The target is a DUF6881 domain-containing protein from Paenibacillaceae.

Target sequence: MRYIAVEWLWYRFPDRYEINDSLPVKIYSEINELGEEIRKIEFFLNGKVGFASSEISYCEVEQTETELSDQVIPELDVIDESGGTTDFVIGITKEYFEQIWQVIVDTIKK

Starting minibinder sequence: GSAFKELAAFLLREMMLKNYKEARRKGKTSVSLEDAEKMMAKLLKKLLKNGGDSETMVDYLKEFEDFLENN

Predicted starting complex, target first:
């Protein structure tokens, strides 16, 4: 299992791309050893969240769905390009991912 | 050394596909999935050929969104 956080960079360039509250800005992923995403958490600029697993999914943004990726996710921790992985992709701990997952899922399930 | 390009291409594809699905759900585009996938492939080839940075990825995302709006 690996755990990553991805910053979607579109919101850093408002002069090139209009702010879109329906696109996430940060995505946290749990990825198995086959490179398949098995859990996902999305954070949006307006503070709304979405989550997905094989059993449940939900997104607070209206007419928007949070879905697991249908692509094998590259080995991001083996990419050693100057600034690339540190700018928008980082490794995170299982404990950090699980803490966020439990808080979000518990808040929605109430 | 082009591992960064592969990562950038993966992220751009994820962003474009998400954008397409949202535009379809909201009725903001009538572009078929097949035509959207052709445009995504074209933009991904440009990214891989020309090199990508954060600004270039955003420019391609904008170009894709304009394509969806103009059919």
């Amino acid at each position: 299992m690996r755990y990553i956080a991805v910053e979607w960079l579109w919101y850093r360039f408002p002069d090139r791309y209009e702010i879109n509250d329906s696109l996430p800005v940060k995505i946290y992923s749990e990825i198995n050893e086959l490179g398949e995403e098995i859990r996902k958490i999305e954070f949006f600029l307006n503070g709304k969240v979405g989550f997905a697993s094989s059993e449940i999914s939900y997104c607070e943004v209206e007419q928007t769905e949070t879905e697991l990726s249908d692509q094998v996710i590259p080995e991001l921790d083996v990419i050693d390009e100057s600034g690339g992985t540190t700018d928008f992709v980082i490794g995170i701990t299982k404990e950090y991912f699980e803490q966020i997952w439990q808080v979000i899922v518990d808040t929605i399930k109430k | 050394g082009s591992a960064f390009k592969e990562l950038a291409a993966f992220l751009l594809r994820e962003m474009m596909l998400k954008n397409y699905k949202e535009a379809r759900r909201k009725g903001k585009t009538s572009v078929s999935l097949e035509d959207a996938e052709k445009m995504m492939a074209k933009l991904l080839k440009k990214l891989l050929k020309n090199g990508g940075d954060s600004e270039t990825m955003v420019d391609y995302l904008k170009e894709f969104e304009d394509f969806l709006e103009n059919n």

All structures and effects on binding described here are computed predictions, not measurements.

The first round introduces L11V/R25Y/K26Q into helix 1 of the binder. L11 rests on the target's V6 and F88, R25 forms salt bridges with its E65 and E67, and K26 hydrogen-bonds to its S22. The predicted verdict is an equivalent binder, so the starting design remains the baseline. V11 keeps both neighbours and adds target W8, while Y25 lies against target Q63 and Q26 hydrogen-bonds to it. The R25 salt bridges appear dispensable, at least in this combination.

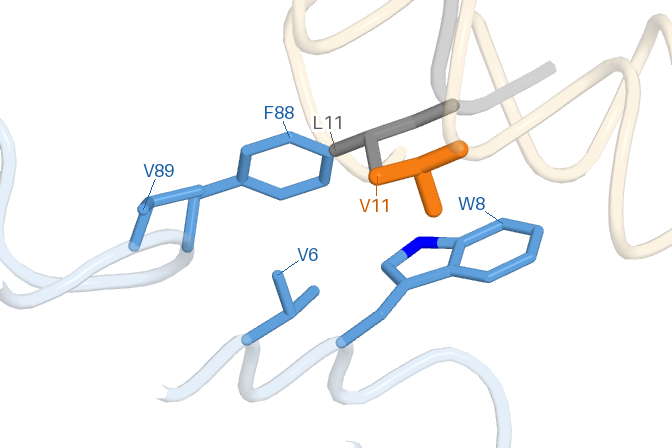
L11V beside target V6, W8, F88 and V89, with the old side chain in gray, the new in orange and target residues in blue. Throughout, dashed lines are the polar contacts of just the one model drawn; the text follows the consensus of the predictions, so the two can differ.

The second round turns to helix 3 with E55G, at a glutamate that leans on target F13 and pairs with target R16. When this mutation enters the baseline, predicted binding is greatly weakened, and it is set aside. The variant cannot be placed reliably on the target. Glycine offers neither charge nor side-chain packing and tends to destabilize helices, any of which could contribute.

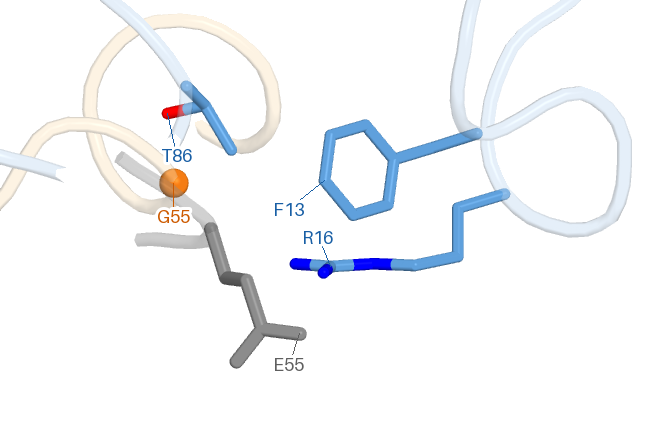
E55G with target F13, R16 and T86.

E55W/D59Y replaces both binder carboxylates that pair with target R16 by aromatic residues. Its effect is to reduce predicted binding sharply, and the baseline stands. Again no dependable binding mode emerges. Aromatic rings can stack on arginine, but the two rounds at position 55 suggest that this site is better served by negative charge.

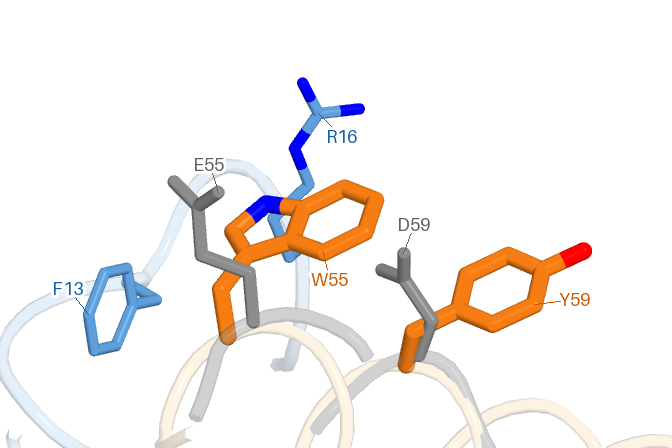
E55W/D59Y with target F13 and R16.

F4Y/E65D adds a hydroxyl to the ring that touches target F88 and shortens the acid that hydrogen-bonds to target Y17. The predicted affinity exceeds that of the baseline, and both mutations are carried forward. Y4 and D65 retain those same partners, while binder E14, M15 and V58 gain packing against target S69, L23 and W8, respectively. A small resettling of the interface may be responsible, though neither mutation can be credited alone.

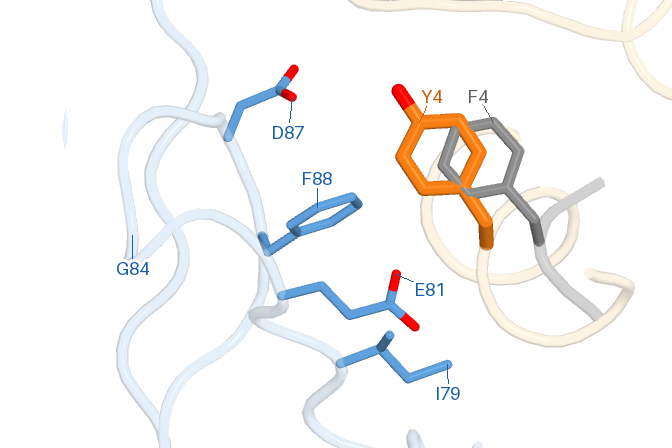
F4Y with target I79, E81, G84, D87 and F88.

K21N/D59W alters a salt bridge on each contacting helix, from binder K21 to target E67 and from binder D59 to target R16. With these mutations, the binder is predicted to hold the target far less firmly, and neither is kept. The modelled complex is too uncertain to show new contacts. Losing two separate charge pairs is a plausible cause, but their shares are unknown.

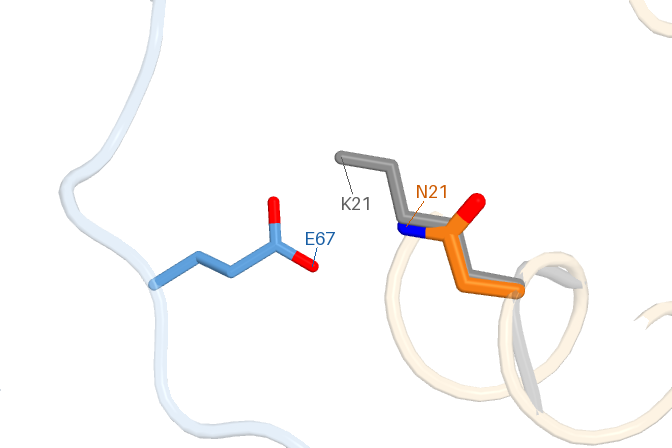
K21N near target E67, with the variant superposed on the earlier design's pose.

In R13W/K21R, the binder's original R13 pairs with target D70 and lies along target Q71, while K21 pairs with target E67. If these mutations go ahead, the baseline is expected to be much the better binder, so it is retained. The variant finds no well-defined position. Since K21R preserves charge, suspicion falls first on the loss of the R13 salt bridge, although arginine may also fit poorly at position 21.

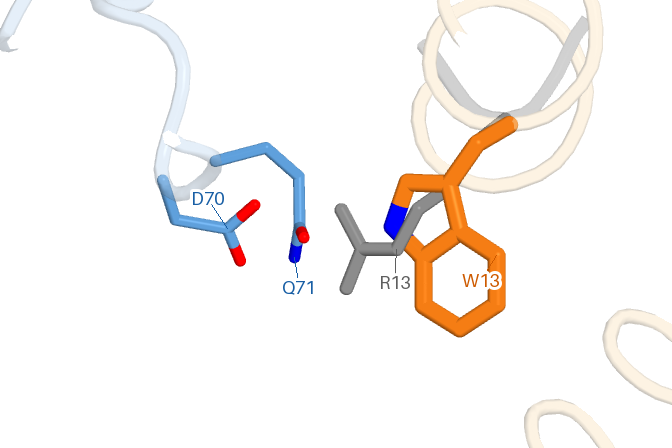
R13W with target D70 and Q71.

The seventh round tests E22Y alone, replacing a glutamate that hydrogen-bonds to target S22 and T64. The computed verdict is a comparable binder, and E22 stays. The tyrosine gives up those bonds to rest against target Q63, and binder R25 loses its salt bridge to target E65. These target loops seem to accept packing in place of hydrogen bonds.

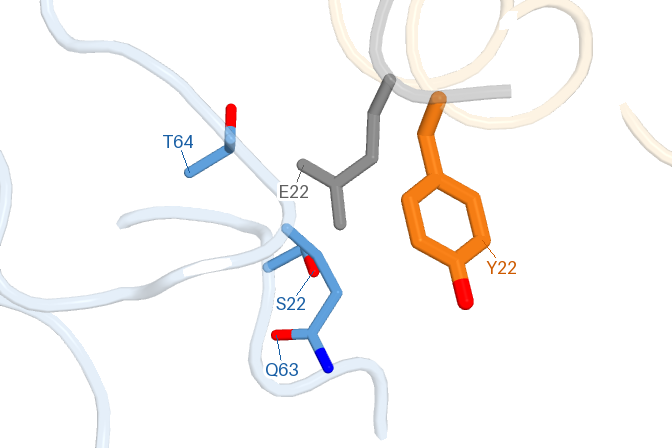
E22Y with target S22, Q63 and T64.

E22V/M57E changes the same glutamate, together with a helix 3 methionine that contacts target W8. Once the pair is introduced, predicted binding improves, and the variant becomes the baseline. V22 fits against target Q63 and T64, and binder K18 gains contact with target L23. E57 leaves W8 and sits near target D87, where like charges should repel. Valine is therefore the more intuitive source of the gain, but no variant isolates it.

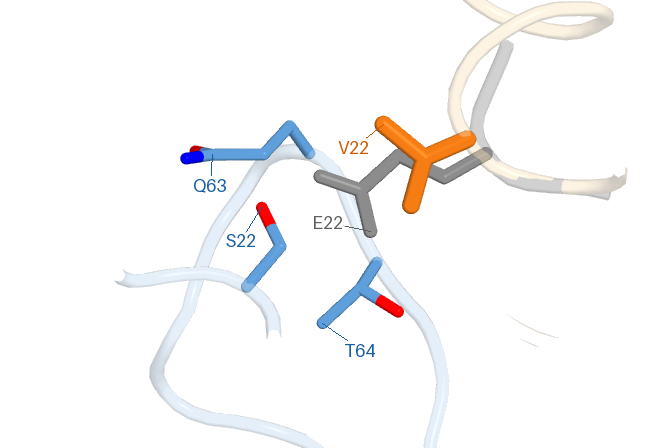
E22V with target S22, Q63 and T64.

L11P/K28L affects a leucine now touching target V6, W8 and D87, and a loop lysine with no persistent target contact. The pair leaves predicted binding essentially as it was and is not adopted. P11 only grazes W8, and L28 finds no steady partner. A proline within a helix would ordinarily be costly, especially with packing lost, and the contacts do not explain why it is tolerated.

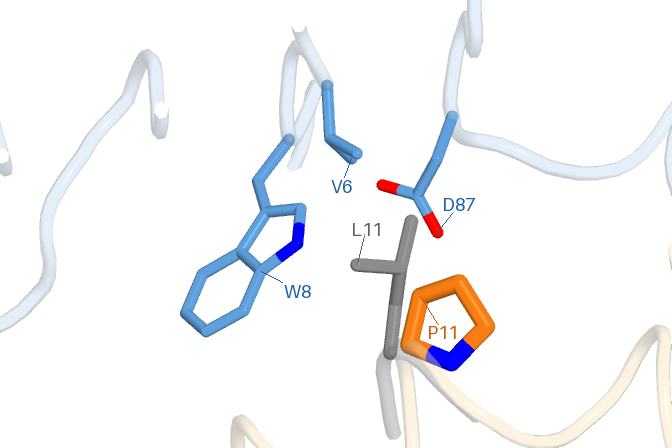
L11P with target V6, W8 and D87.

V22Y/L61W enlarges the valine lying on target Q63 and T64 and the leucine lying on target Y17. The modelled affinity trails that of the baseline by a wide margin, and both mutations are dropped. Y22 touches target S22 and Q63, and W61 spreads across target W10, Y17 and L23. Meanwhile, binder L11 loses target W8 and binder K18 loses target L23. Because tyrosine matched glutamate at position 22, crowding of helix 1 by the tryptophan is a reasonable inference, though giving up valine may also matter.

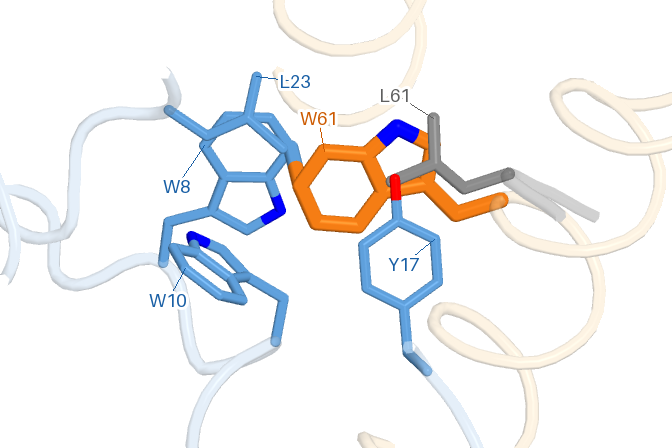
L61W with target W8, W10, Y17 and L23.

E14Q/M15F falls in the middle of helix 1. E14 pairs with the target's K40 and hydrogen-bonds to its S69, despite lying near its acidic D70, and M15 contacts target W8. With these mutations, the binder is expected to hold on about as firmly, and the baseline is unchanged. Q14 makes only glancing contacts, whereas F15 reaches target W8, W10, L23 and P24. Broader hydrophobic packing may offset the lost polar interactions.

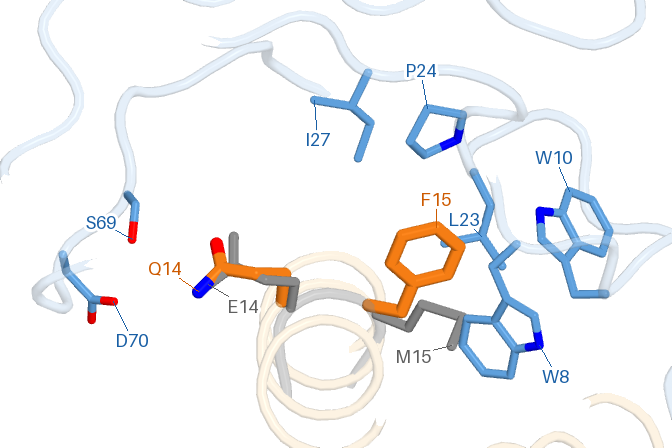
E14Q/M15F with target W8, W10, L23, P24, I27, S69 and D70.

R13E/E14L reverses the charge that pairs with target D70 and makes the partner of target K40 and S69 hydrophobic. Should these changes be made, the baseline is predicted to bind far better, so it stays. No credible arrangement of the complex results. E13 would probably repel D70, and L14 can form no side-chain hydrogen bonds. Since neutralizing E14 was tolerated alongside M15F, and both R13 replacements accompany large losses, R13 looks the more sensitive position.

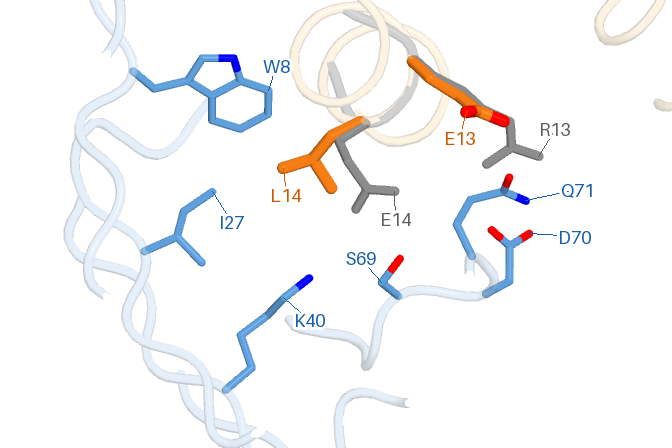
R13E/E14L near target K40, S69, D70 and Q71, with the variant superposed on the earlier design's pose.

The thirteenth round makes the single mutation L7F, where leucine contacts target L76, I79, D87 and F88. The prediction is an improved binder, which becomes the baseline. F7 lies among target I4, V6, P74, L76 and V89, and binder E6 and F10 pick up target P74 and S69, respectively. Here the gain belongs to one mutation, most likely because the larger ring reaches hydrophobic strand residues that the baseline's leucine did not engage.

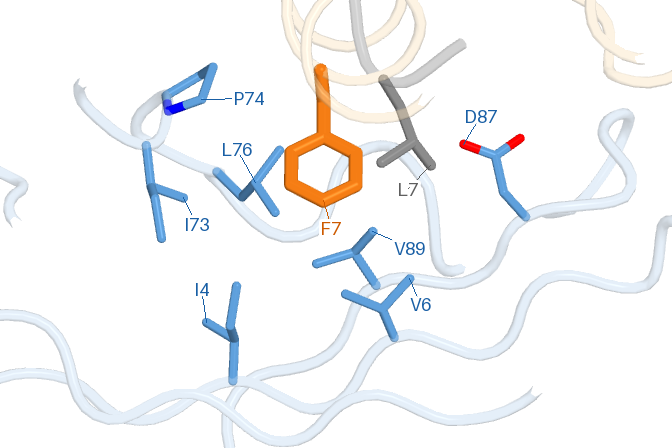
L7F with target I4, V6, I73, P74, L76, D87 and V89.

E6W/E57D changes one glutamate resting on target P74 and another close to target D87. When both mutations enter the baseline, modelled binding weakens, and they are discarded. W6 scarcely reaches P74. D57 gains a hydrogen bond to target T86 but remains beside the like charge of D87, and binder M15 and K62 lose contact with target P24 and Y17. The new bond apparently fails to compensate for the lost packing.

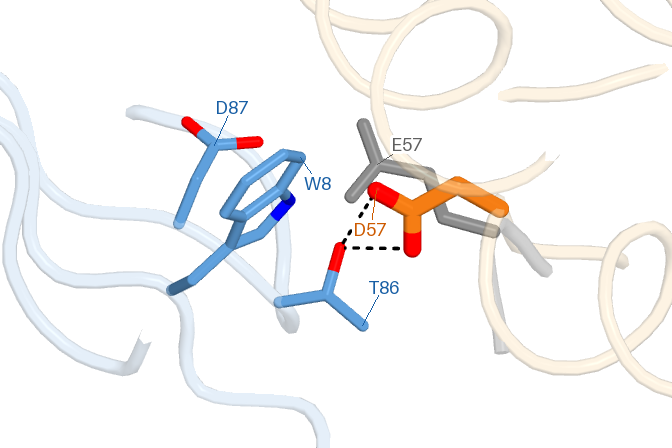
E57D with target W8, T86 and D87.

L61I/D65I places isoleucine at two binder positions that contact target Y17, with D65 also hydrogen-bonding to it. The result is to reduce predicted binding, so L61 and D65 remain. Both isoleucines still touch Y17, but the hydrogen bond is gone, as is the salt bridge from binder E14 to target K40. Glutamate and aspartate at position 65 both bond to Y17, suggesting that its hydroxyl prefers a polar partner, although the altered branching at 61 could also contribute.

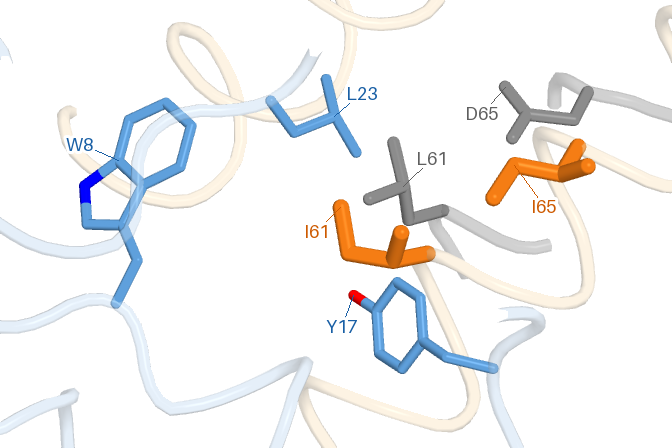
L61I/D65I with target W8, Y17 and L23.

F7L/K21F returns leucine to the site among target I4, V6, P74, L76 and V89, and replaces the lysine paired with target E67. The computed affinity falls far below that of the baseline, which is kept. The variant's placement is too doubtful to interpret. Earlier designs docked with L7, so the reversion alone seems an insufficient explanation. Every K21 replacement has accompanied a large loss, implicating the lysine even though it is never changed alone.

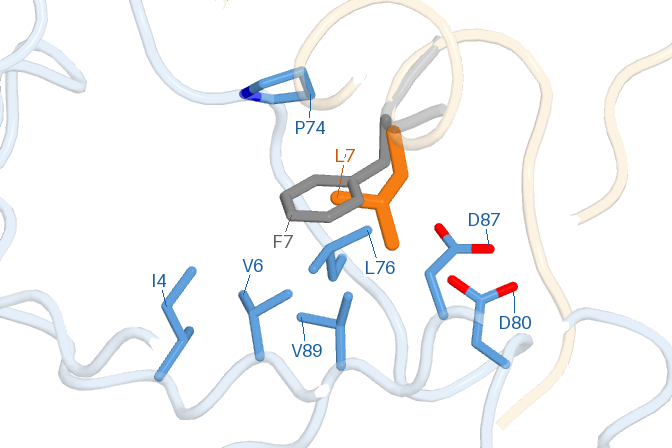
F7L near target I4, V6, P74, L76 and V89, with the variant superposed on the earlier design's pose.

S54Q/E57M/E69I spans helix 3, where S54 touches target T86, E57 lies near target D87, and E69 has no lasting target contact. With these mutations, the binder is predicted to hold the target more firmly, and all three are carried forward. Q54 hydrogen-bonds to the backbone of target E7 and L9 and lies against target W8, L9 and F13. The restored M57 and neighbouring V58 both regain W8, while I69 makes no steady contact. The backbone bonds, renewed packing and relief of charge repulsion offer likely explanations that cannot be separated.

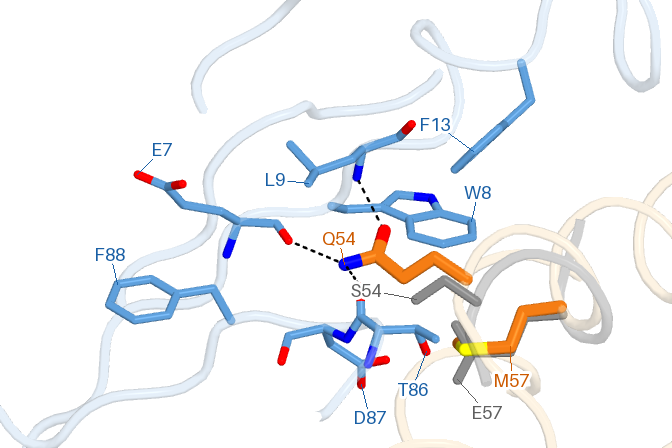
S54Q/E57M with target E7, W8, L9, F13, T86, D87 and F88.

G1S/A3P alters the binder's N-terminus, where G1 only brushes target D80 and A3 lightly meets target E75 and D77. If the pair goes ahead, the baseline is expected to be roughly matched as a binder, so it is left unchanged. Neither new residue engages the target consistently, and binder Y4 loses its contact with target T85. This end of the chain appears to contribute little.

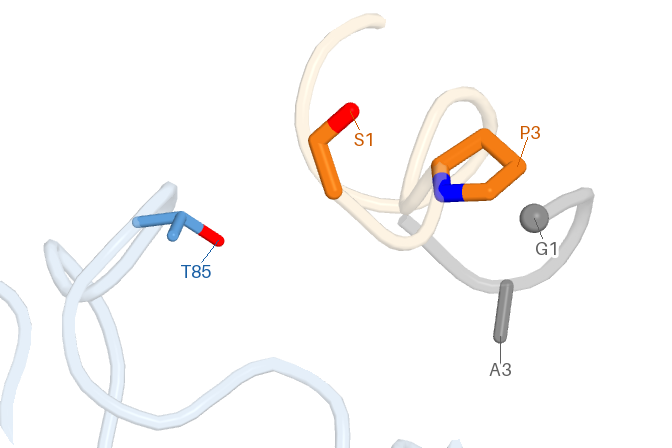
G1S/A3P near target T85, with the old binder superposed on the new pose.

The best design overall is thus the variant from the seventeenth round. It differs from the start by F4Y/L7F/E22V/S54Q/E65D/E69I, position 57 having returned to methionine, and is predicted to bind far better, with a confidently modelled interface.

Final sequence: GSAYKEFAAFLLREMMLKNYKVARRKGKTSVSLEDAEKMMAKLLKKLLKNGGDQETMVDYLKEFDDFLINN

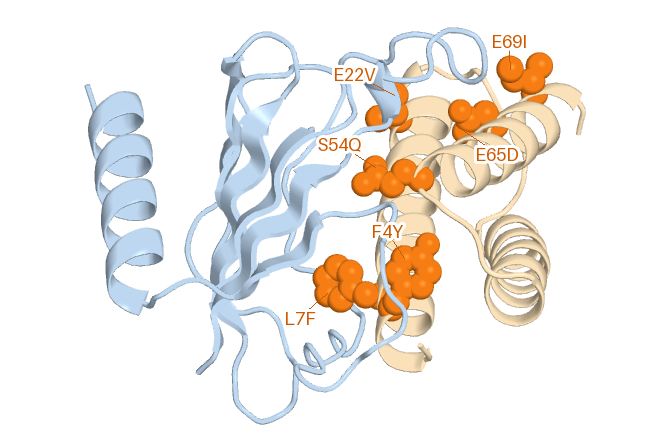
The whole final complex, with the target in pale blue, the binder in pale orange and side chains that differ from the start as orange spheres.

Against this target, the predictions favor two helices that cover a hydrophobic surface and match the charges around it. On helix 1, the clearest preference is phenylalanine over leucine at position 7, facing target I4, V6, P74 and V89. Binder F10, L11 and M15 extend that packing toward target I73, W8 and L23, with some latitude at 11 and 15, and a compact valine suits position 22. The favored designs keep R13 and K21 opposite target D70 and E67. They also pair E14 and K18 with target K40 and E42, although E14 seems more replaceable and K18 is untested.

On helix 3, the predictions favor a glutamine at 54 that reaches the target backbone, hydrophobic residues at 57 and 58 over target W8, acids at 55 and 59 for target R16, and leucine at 61 with a hydrogen-bonding acid at 65 for target Y17. Most of these preferences are inferred from mutations made together. The predictions weigh against removing the charged partners of target R16, E67 and D70, against leaving an acid beside target D87, and against bulk at position 61, where added contacts can come at the expense of those already in place.